Designing a nanobody against an EthD domain protein

The target is an EthD domain-containing protein from leotiomyceta, a large group of fungi, and the sequence shown may be one domain of it. The binder is a nanobody, a single antibody domain that reaches its target mainly through loops called CDRs. Nobody has measured binding here: the structures and the outcomes alike are computed by a structure prediction model. Residues are numbered sequentially along each chain.

Target sequence: MVYKVMVLAGRKDGITHDYFKSRYEQHMHLMAKLAGDAAPLKHTRWYPKHEGPDDKPVFLAGSPDSMFHDVIAEITCESEEAFGAFVQSLNTDEAKAAIAADEAGFWDRKRQSVVVIGNVEVWEGKEN
Starting nanobody: QVQLVESGGGSVQAGGSLRLSCAASGSTSSLLVMGWFRQAPGKEREGVAALVTALGRAYYADSVKGRFTVSLDNAKNTVYLQMNSLKPEDTALYYCAASKRGSLFYLSEDLYKYWGQGTQVTVSA

Predicted starting complex, target first:
Amino acid sequence: MVYKVMVLAGRKDGITHDYFKSRYEQHMHLMAKLAGDAAPLKHTRWYPKHEGPDDKPVFLAGSPDSMFHDVIAEITCESEEAFGAFVQSLNTDEAKAAIAADEAGFWDRKRQSVVVIGNVEVWEGKEN
Amino acid sequence: QVQLVESGGGSVQAGGSLRLSCAASGSTSSLLVMGWFRQAPGKEREGVAALVTALGRAYYADSVKGRFTVSLDNAKNTVYLQMNSLKPEDTALYYCAASKRGSLFYLSEDLYKYWGQGTQVTVSA
């Protein structure tokens, strides 16, 4: 069974959502390079739409107090063991230093959450 | 809120073994990760090993992989570091650390809010 993890992340003060998105996409290339064979099967990124002079998410319901992240990501690995190997690849001396240096320019680690996705349930359109 | 007390440090000849203990007390049920760091004289403190408590999964620095093992006794809220095949380069002050916040960078010092006082490990050539 595949193993899925959700990542919620946000920008440092003083940068725009678009800059964060640009840097996060570049960061994914670094992550893939460092992980090598331990890279996940899939890394999906949702960037909440932002607009206006305050660079805030476009809410259909809720408020900035309830949603302040610049990206919602899903990591898919072959197994929990494969996810463990991926995380270990990020914690080597070389990887740790490179990732920290890159994140320092855009990523606020204090806003990050990482949670295991247990079940995925899908409501699909009606079949006729 | 969380207090960490290390023990088990000492002096040993190269090739020997030591087992460090770190007893956690206070509001420990919300801890997500516990780890070990070390600082040799004149060097920056570096991550050695970490254990993600919910998963029981351990992560290690390259320099100790295969020689050190981290484990947790949930009943005693105590994390252990078994250090085998010790080298003079392992000489350092060893700190236990813990965090209630998660990240995937478990060997990064900035993750950890709670720290012990440290226990000295000295490995003679």
């Amino acid at each position: 069974m595949v193993y899925k993890v959700m990542v919620l992340a946000g920008r440092k003060d003083g940068i725009t959502h678009d800059y964060f998105k640009s840097r996060y996409e570049q960061h994914m290339h670094l992550m893939a390079k460092l992980a090598g064979d331990a890279a996940p099967l899939k890394h999906t990124r949702w960037y909440p739409k932002h607009e206006g002079p305050d660079d805030k998410p476009v809410f259909l319901a809720g408020s900035p107090d309830s949603m302040f992240h610049d990206v919602i990501a899903e990591i898919t690995c072959e197994s929990e063991e494969a996810f463990g190997a991926f995380v270990q690849s990020l914690n080597t001396d070389e990887a740790k230093a490179a990732i920290a240096a890159d994140e320092a320019g855009f990523w606020d680690r204090k806003r990050q959450s990482v949670v295991v996705i247990g079940n995925v349930e899908v409501w699909e359109g009606k079949e006729n | 809120q969380v207090q960490l007390v290390e023990s088990g440090g000492g002096s040993v000849q190269a090739g020997g073994s030591l087992r460090l203990s770190c007893a956690a007390s206070g509001s420990t049920s919300s801890l997500l990760v516990m780890g070990w760091f070390r600082q040799a004289p004149g060097k920056e403190r570096e991550g050695v090993a970490a254990l993600v408590t919910a998963l029981g999964r351990a992560y290690y620095a390259d320099s100790v992989k295969g020689r050190f093992t981290v484990s947790l006794d949930n009943a005693k809220n105590t994390v252990y570091l078994q250090m085998n095949s010790l080298k003079p380069e392992d000489t350092a002050l060893y700190y236990c650390a813990a965090s209630k916040r998660g990240s995937l960078f478990y060997l990064s010092e900035d993750l950890y809010k709670y720290w012990g006082q440290g226990t000295q490990v000295t490995v003679s050539a």

The site is mostly helical. The target's F83, V87, L90 and I99 offer greasy surface, joined by V114 on a strand. Around them lie polar Q88 and N91 and charged E80, D93, K96 and R109. In the starting model, the binder's CDR3 covers the greasy part: L104, F105, Y106 and L107 all sit there, while D110 forms a salt bridge with the target's R109. CDR2 residues R57 and Y59 rest on the helix around the target's G84. This is our first working design.

Take Y106 in CDR3. Its ring lies against the target's V87, and its backbone hydrogen-bonds to the target's N91. The mutation Y106F removes only the ring's hydroxyl. Does the binder need it?
Result: Y106F is a poorer predicted binder, and the working design stays as it was. The model gives no trustworthy placement for F106, so contacts can't explain the drop. The likely loss is the hydroxyl's polarity, the one thing that changed.

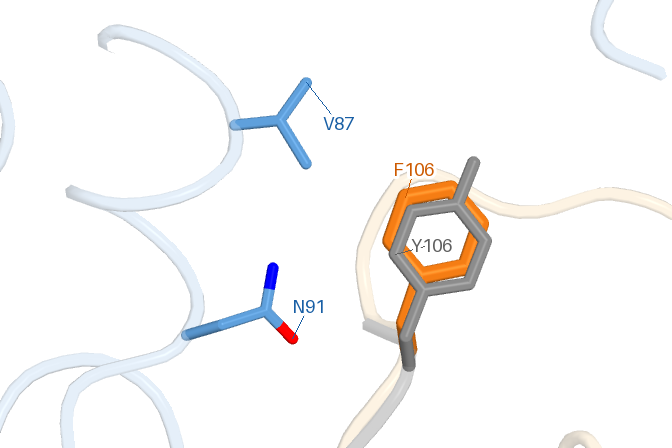
Y106F, with the old side chain in gray, the new one in orange and the target's V87 and N91 in blue. The close-ups each come from a single predicted structure, whose polar contacts are dashed; the text follows the consensus of the predictions, so the two can differ.

Two places earlier in CDR3, L104 nestles against the target's F83 and V114, and its backbone bonds to N91. The mutation L104F swaps a compact greasy side chain for a large aromatic one. Would more surface help?
Result: computed binding goes down, and L104 stays. The new side chain has no reliable pose. Perhaps phenylalanine is too bulky for this spot, though that is an inference from size alone.

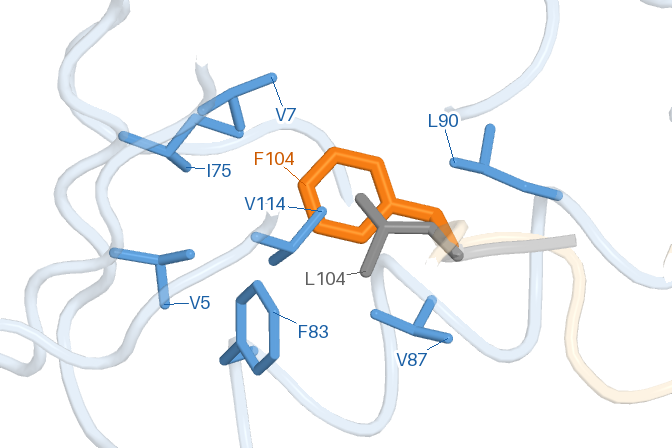
L104F beside the target's F83, V87, L90 and V114.

Now CDR2. Y59 spreads over the target's G84, V87 and Q88. The mutation Y59T replaces that broad ring with a small, partly polar side chain. What is the ring worth?
Result: Y59T is predicted to be advantageous, and T59 joins the working design. T59 touches the target's Q88 and N91 instead. Nearby, the binder's R57 moves from G84 to F83, and its D62 lets go of T92. A small polar side chain probably suits these two polar neighbors better than a large ring.

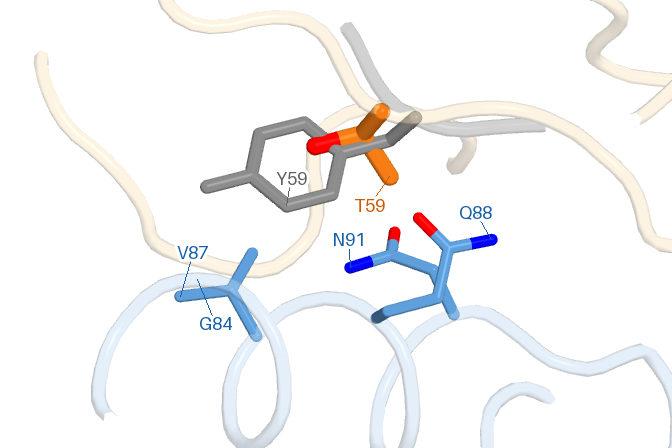
Y59T near the target's G84, V87, Q88 and N91.

Back in CDR3, L107 rests on the target's N91 and K96, and its backbone hydrogen-bonds to both. The mutation L107R puts a long, positively charged side chain there. Can the site accept it?
Result: L107R is predicted to be strongly damaging, and it is dropped. No dependable pose comes with it. Arginine and the target's K96 are both positive, so repulsion is a plausible cause.

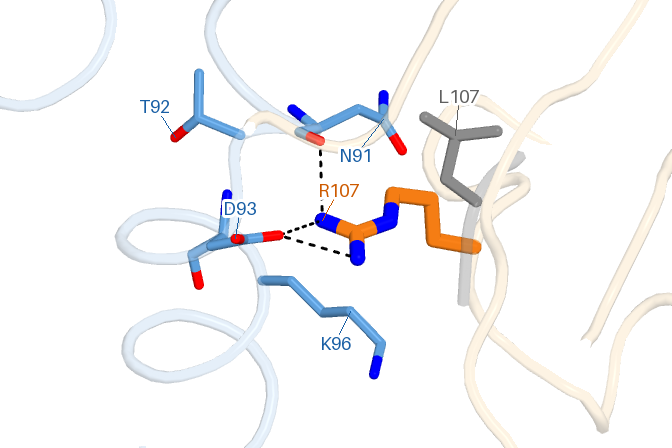
L107R near the target's N91, T92, D93 and K96.

What about a negative charge at the same position? This round pairs L107E with F105V. F105 lies against the target's M31, L90, I99 and R109, while L107 has the contacts just described. Valine keeps position 105 greasy but makes it much smaller.
Result: computed binding goes down sharply, and neither mutation is kept. Neither new residue is placed with confidence. Losing the greasy side chain at 107 may be part of the problem, but the pair can't be split into separate effects.

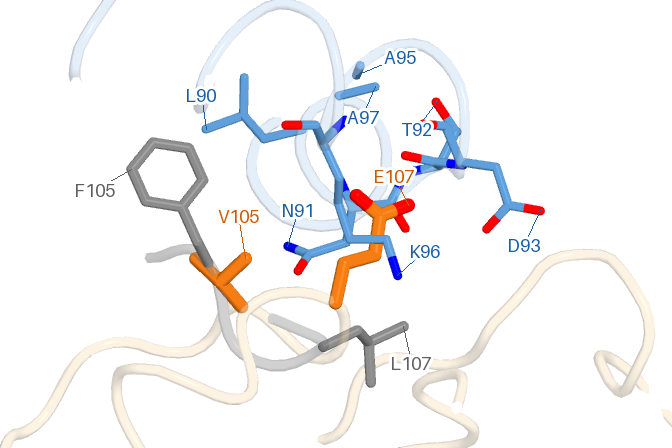
F105V and L107E, laid onto the earlier design's pose, near the target's L90, N91, D93 and K96.

R101, also in CDR3, lies against the target's K110, positive beside positive. The mutation R101Q keeps a polar side chain but removes the charge. Does that relieve anything?
Result: the change is predicted to be neutral, and R101 remains. Q101 still rests on K110, and its side chain now hydrogen-bonds to the backbone of the target's R109. That added bond brings no visible gain, and the contacts don't say why.

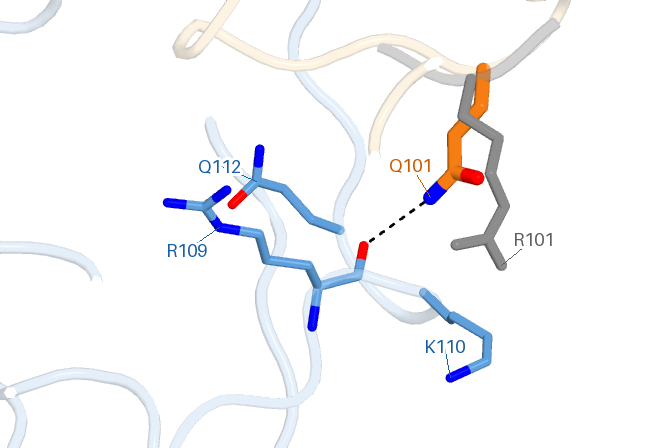
R101Q near the target's R109, K110 and Q112.

Suppose position 101 becomes smaller still while 105 changes too: R101S plus F105P. R101 touches the target's K110, and F105 covers M31, L90, I99 and R109. What does proline do in the middle of this loop?
Result: the double mutant is a far poorer predicted binder, and the working design is unchanged. Neither new residue has a credible pose. Proline stiffens a backbone and lacks the aromatic ring, so it is a reasonable suspect, but the serine was never tested apart from it.

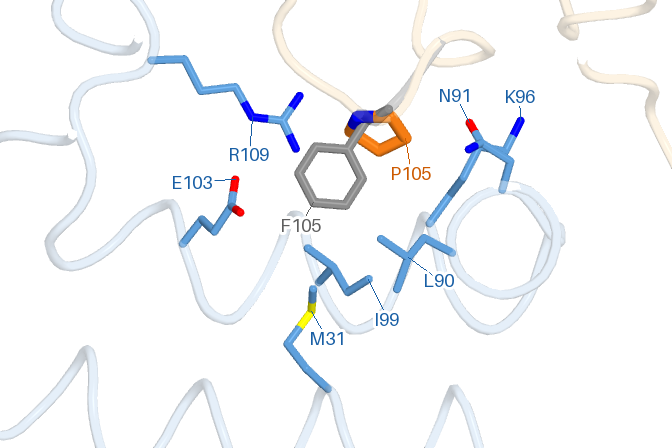
F105P, laid onto the earlier design's pose, near the target's M31, L90, I99 and R109.

S108 makes only slight contact with the target's K96 and R109. The mutation S108I trades this small polar residue for a bulky greasy one. Is there room to fill?
Result: S108I is predicted to be highly deleterious, and S108 stays. The model can't place the isoleucine reliably. A large greasy side chain beside two charged residues is a poor match, which probably accounts for the loss.

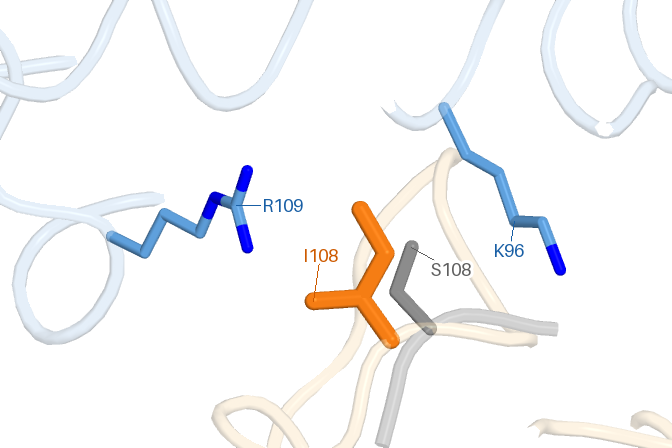
S108I near the target's K96 and R109.

Return to F105 with a single change. The ring touches the target's M31, L90, I99 and R109. The mutation F105L keeps the position greasy but gives up the aromatic ring. Which shape does the site prefer?
Result: computed binding goes up, and L105 joins the working design. Leucine contacts K96 and I99, fewer residues than before. The likely reason is fit: a smaller, non-aromatic side chain may sit more comfortably here.

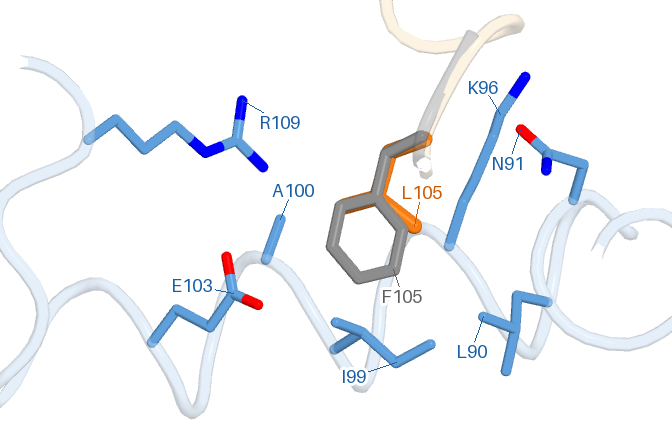
F105L near the target's L90, K96, I99 and R109.

L104 now lies against the target's F83, L90 and V114, with its backbone still bonded to N91. Phenylalanine has been tried here, so what of a slimmer, more flexible greasy residue, L104M?
Result: the mutation is tolerated, with no real change, and L104 is retained. M104 touches I75, F83 and V87 and keeps the backbone bond. Both side chains are greasy and unbranched by any ring, which may be why they are interchangeable.

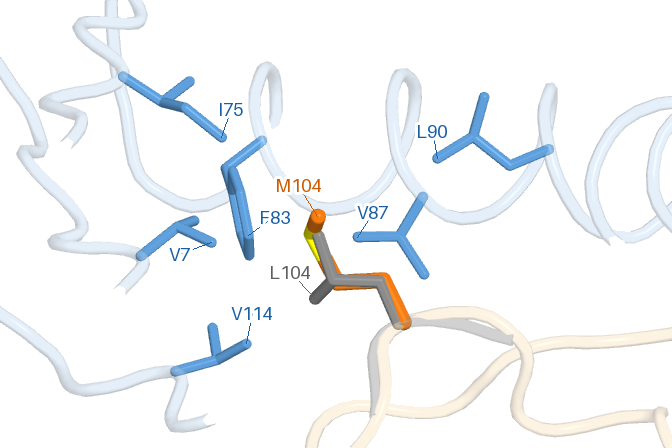
L104M near the target's I75, F83, V87 and V114.

Can residues that touch nothing matter? K100 and K113, near the two ends of CDR3, have no steady contact with the target. This round makes K100S plus K113D, removing two positive charges and adding a negative one.
Result: the pair is predicted to be beneficial, and both mutations are carried forward. S100 and D113 make no steady contact either, so the contacts don't explain the gain. Less positive charge facing a site that holds K96, R109 and K110 could help from a distance, but the two changes were not separated.

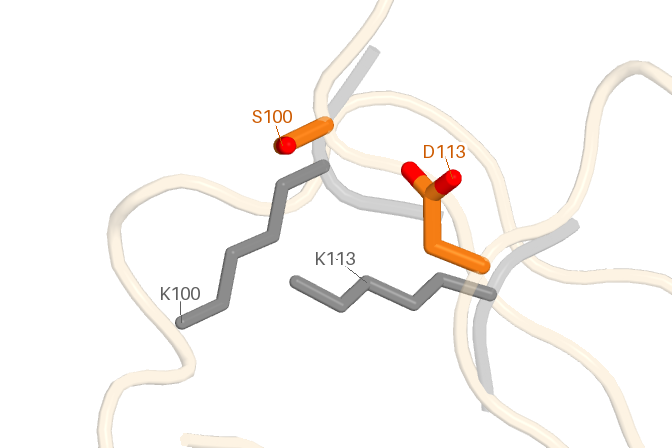
K100S and K113D, with no target residue close enough to be drawn.

Next, S103G plus L105F. S103 only grazes the target's Q112, while L105 rests on L90, K96, I99 and A100. One mutation loosens the loop, and the other restores the earlier ring. Does the ring do better in this newer background?
Result: the double mutant is a much poorer predicted binder and is set aside. F105 again covers M31, L90, I99 and R109, and G103 grazes Q112 and V114. In CDR2, R57 trades F83 for E80, and T59 loses Q88. Leucine's earlier advantage over phenylalanine fits this result, but the glycine may share the blame.

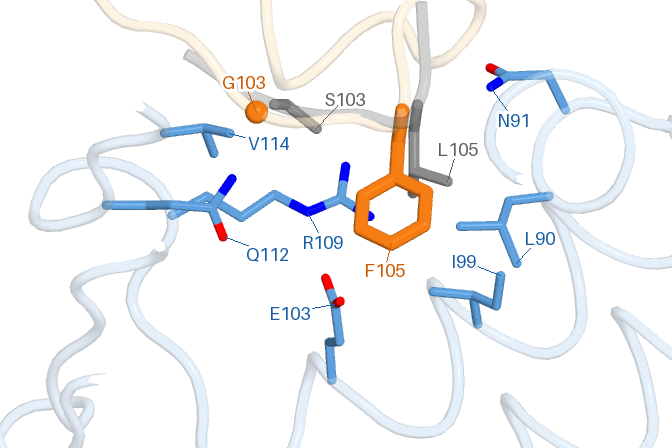
S103G and L105F near the target's L90, I99, R109 and Q112.

The background has changed, so L104F deserves a second look. L104 contacts the target's F83 and V114 and holds N91 through its backbone. Does the larger ring fare differently now?
Result: L104F is again predicted to be damaging, and L104 stays. This time the pose is clear: F104 reaches V7, I75, F83, L90 and V114 and keeps the backbone bond. More contact does not mean better binding, and excess bulk remains the likeliest explanation.

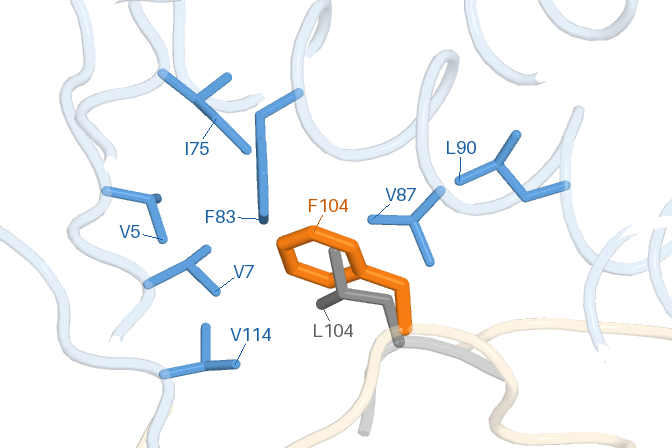
L104F in the newer background, near the target's V7, I75, F83, L90 and V114.

G102 hydrogen-bonds to the target's Q112 through its backbone, and S103 beside it makes slight contact with the same residue. The mutations G102R plus S103K put two long, positive side chains here. Can they find partners?
Result: computed binding falls steeply, and neither is adopted. No convincing pose emerges. The target's R109 is close by and also positive, so repulsion may contribute, as may sheer size. The pair leaves the two positions unseparated.

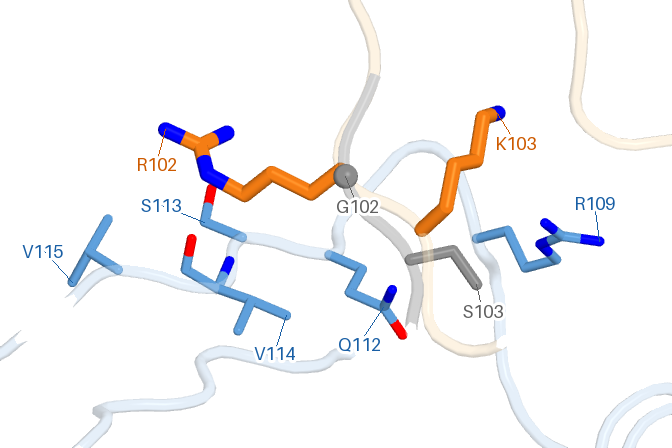
G102R and S103K, laid onto the earlier design's pose, near the target's R109, Q112 and V114.

Y106F also returns in the newer background. Y106 still rests on the target's V87, with its backbone bonded to N91. Is the hydroxyl still worth having?
Result: Y106F is once more a poorer predicted binder, so Y106 remains. F106 keeps both contacts, and the only shift is the binder's R57 moving from F83 to G84. The listed contacts don't account for the loss, though the missing hydroxyl is again the only chemical change.

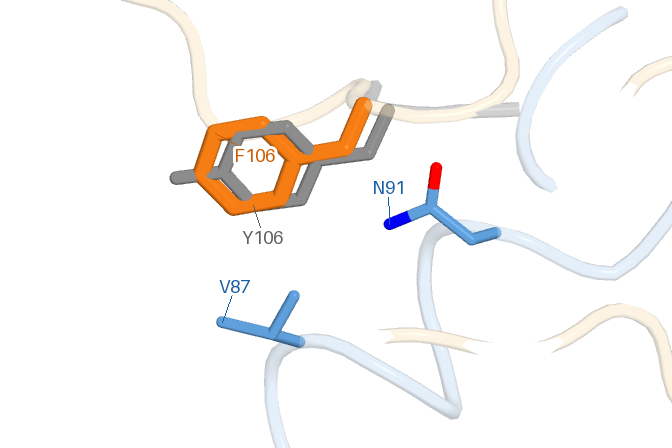
Y106F in the newer background, near the target's V87 and N91.

R101 now has only a marginal contact with the target's K110. Glutamine made no difference here, so what happens if the side chain goes altogether, with R101G?
Result: the mutation is predicted to be advantageous, and G101 enters the working design. G101 touches nothing steadily, S103 gains contact with the target's R109, and L104 loses F83. Since removing the charge with glutamine did not help, the gain may come from losing the bulk as well.

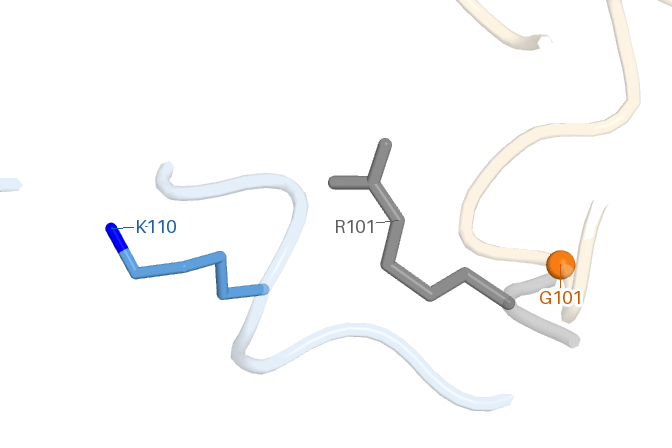
R101G near the target's K110.

The best design overall is therefore the one carrying Y59T, F105L, K100S, K113D and R101G. It is predicted to be a far better binder than the start.

Final nanobody: QVQLVESGGGSVQAGGSLRLSCAASGSTSSLLVMGWFRQAPGKEREGVAALVTALGRATYADSVKGRFTVSLDNAKNTVYLQMNSLKPEDTALYYCAASSGGSLLYLSEDLYDYWGQGTQVTVSA

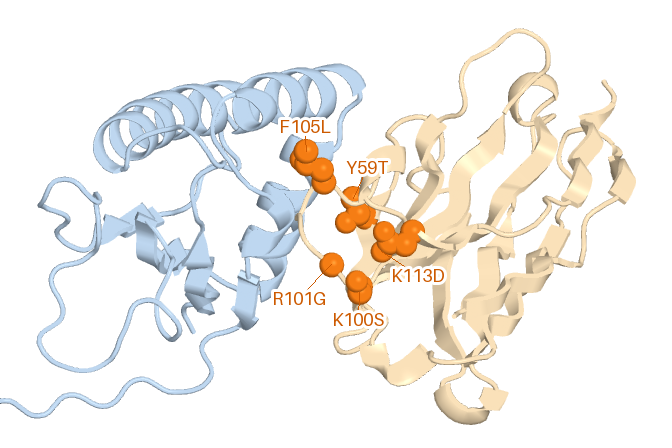
The whole final complex, with the target in pale blue, the binder in pale orange and the changed side chains as orange spheres.

What, then, does this target want from a binder? The predictions favor a CDR3 whose center is greasy but not oversized. At 104, leucine or methionine serves, while phenylalanine loses twice. At 105, leucine beats phenylalanine; valine and proline appeared only in failed pairs. Position 106 favors tyrosine over phenylalanine. Position 107 favors leucine: arginine fails alone, and glutamate fails in a pair. Position 108 should stay small and polar, as serine is.

Around that center, the predictions favor restraint. Threonine suits 59 better than tyrosine, and glycine suits 101. Long positive side chains at 102 and 103 look unwise, though they were tried only together. Trimming positive charge at 100 and 113 helps as a pair.

Charge is modelled as useful where it finds its opposite: the binder's R57 pairs with the target's E80, and its D110 with R109. Neither was mutated, so their worth is untested. One blemish remains, the binder's E46 close to the target's D93, both negative, and that too is untested.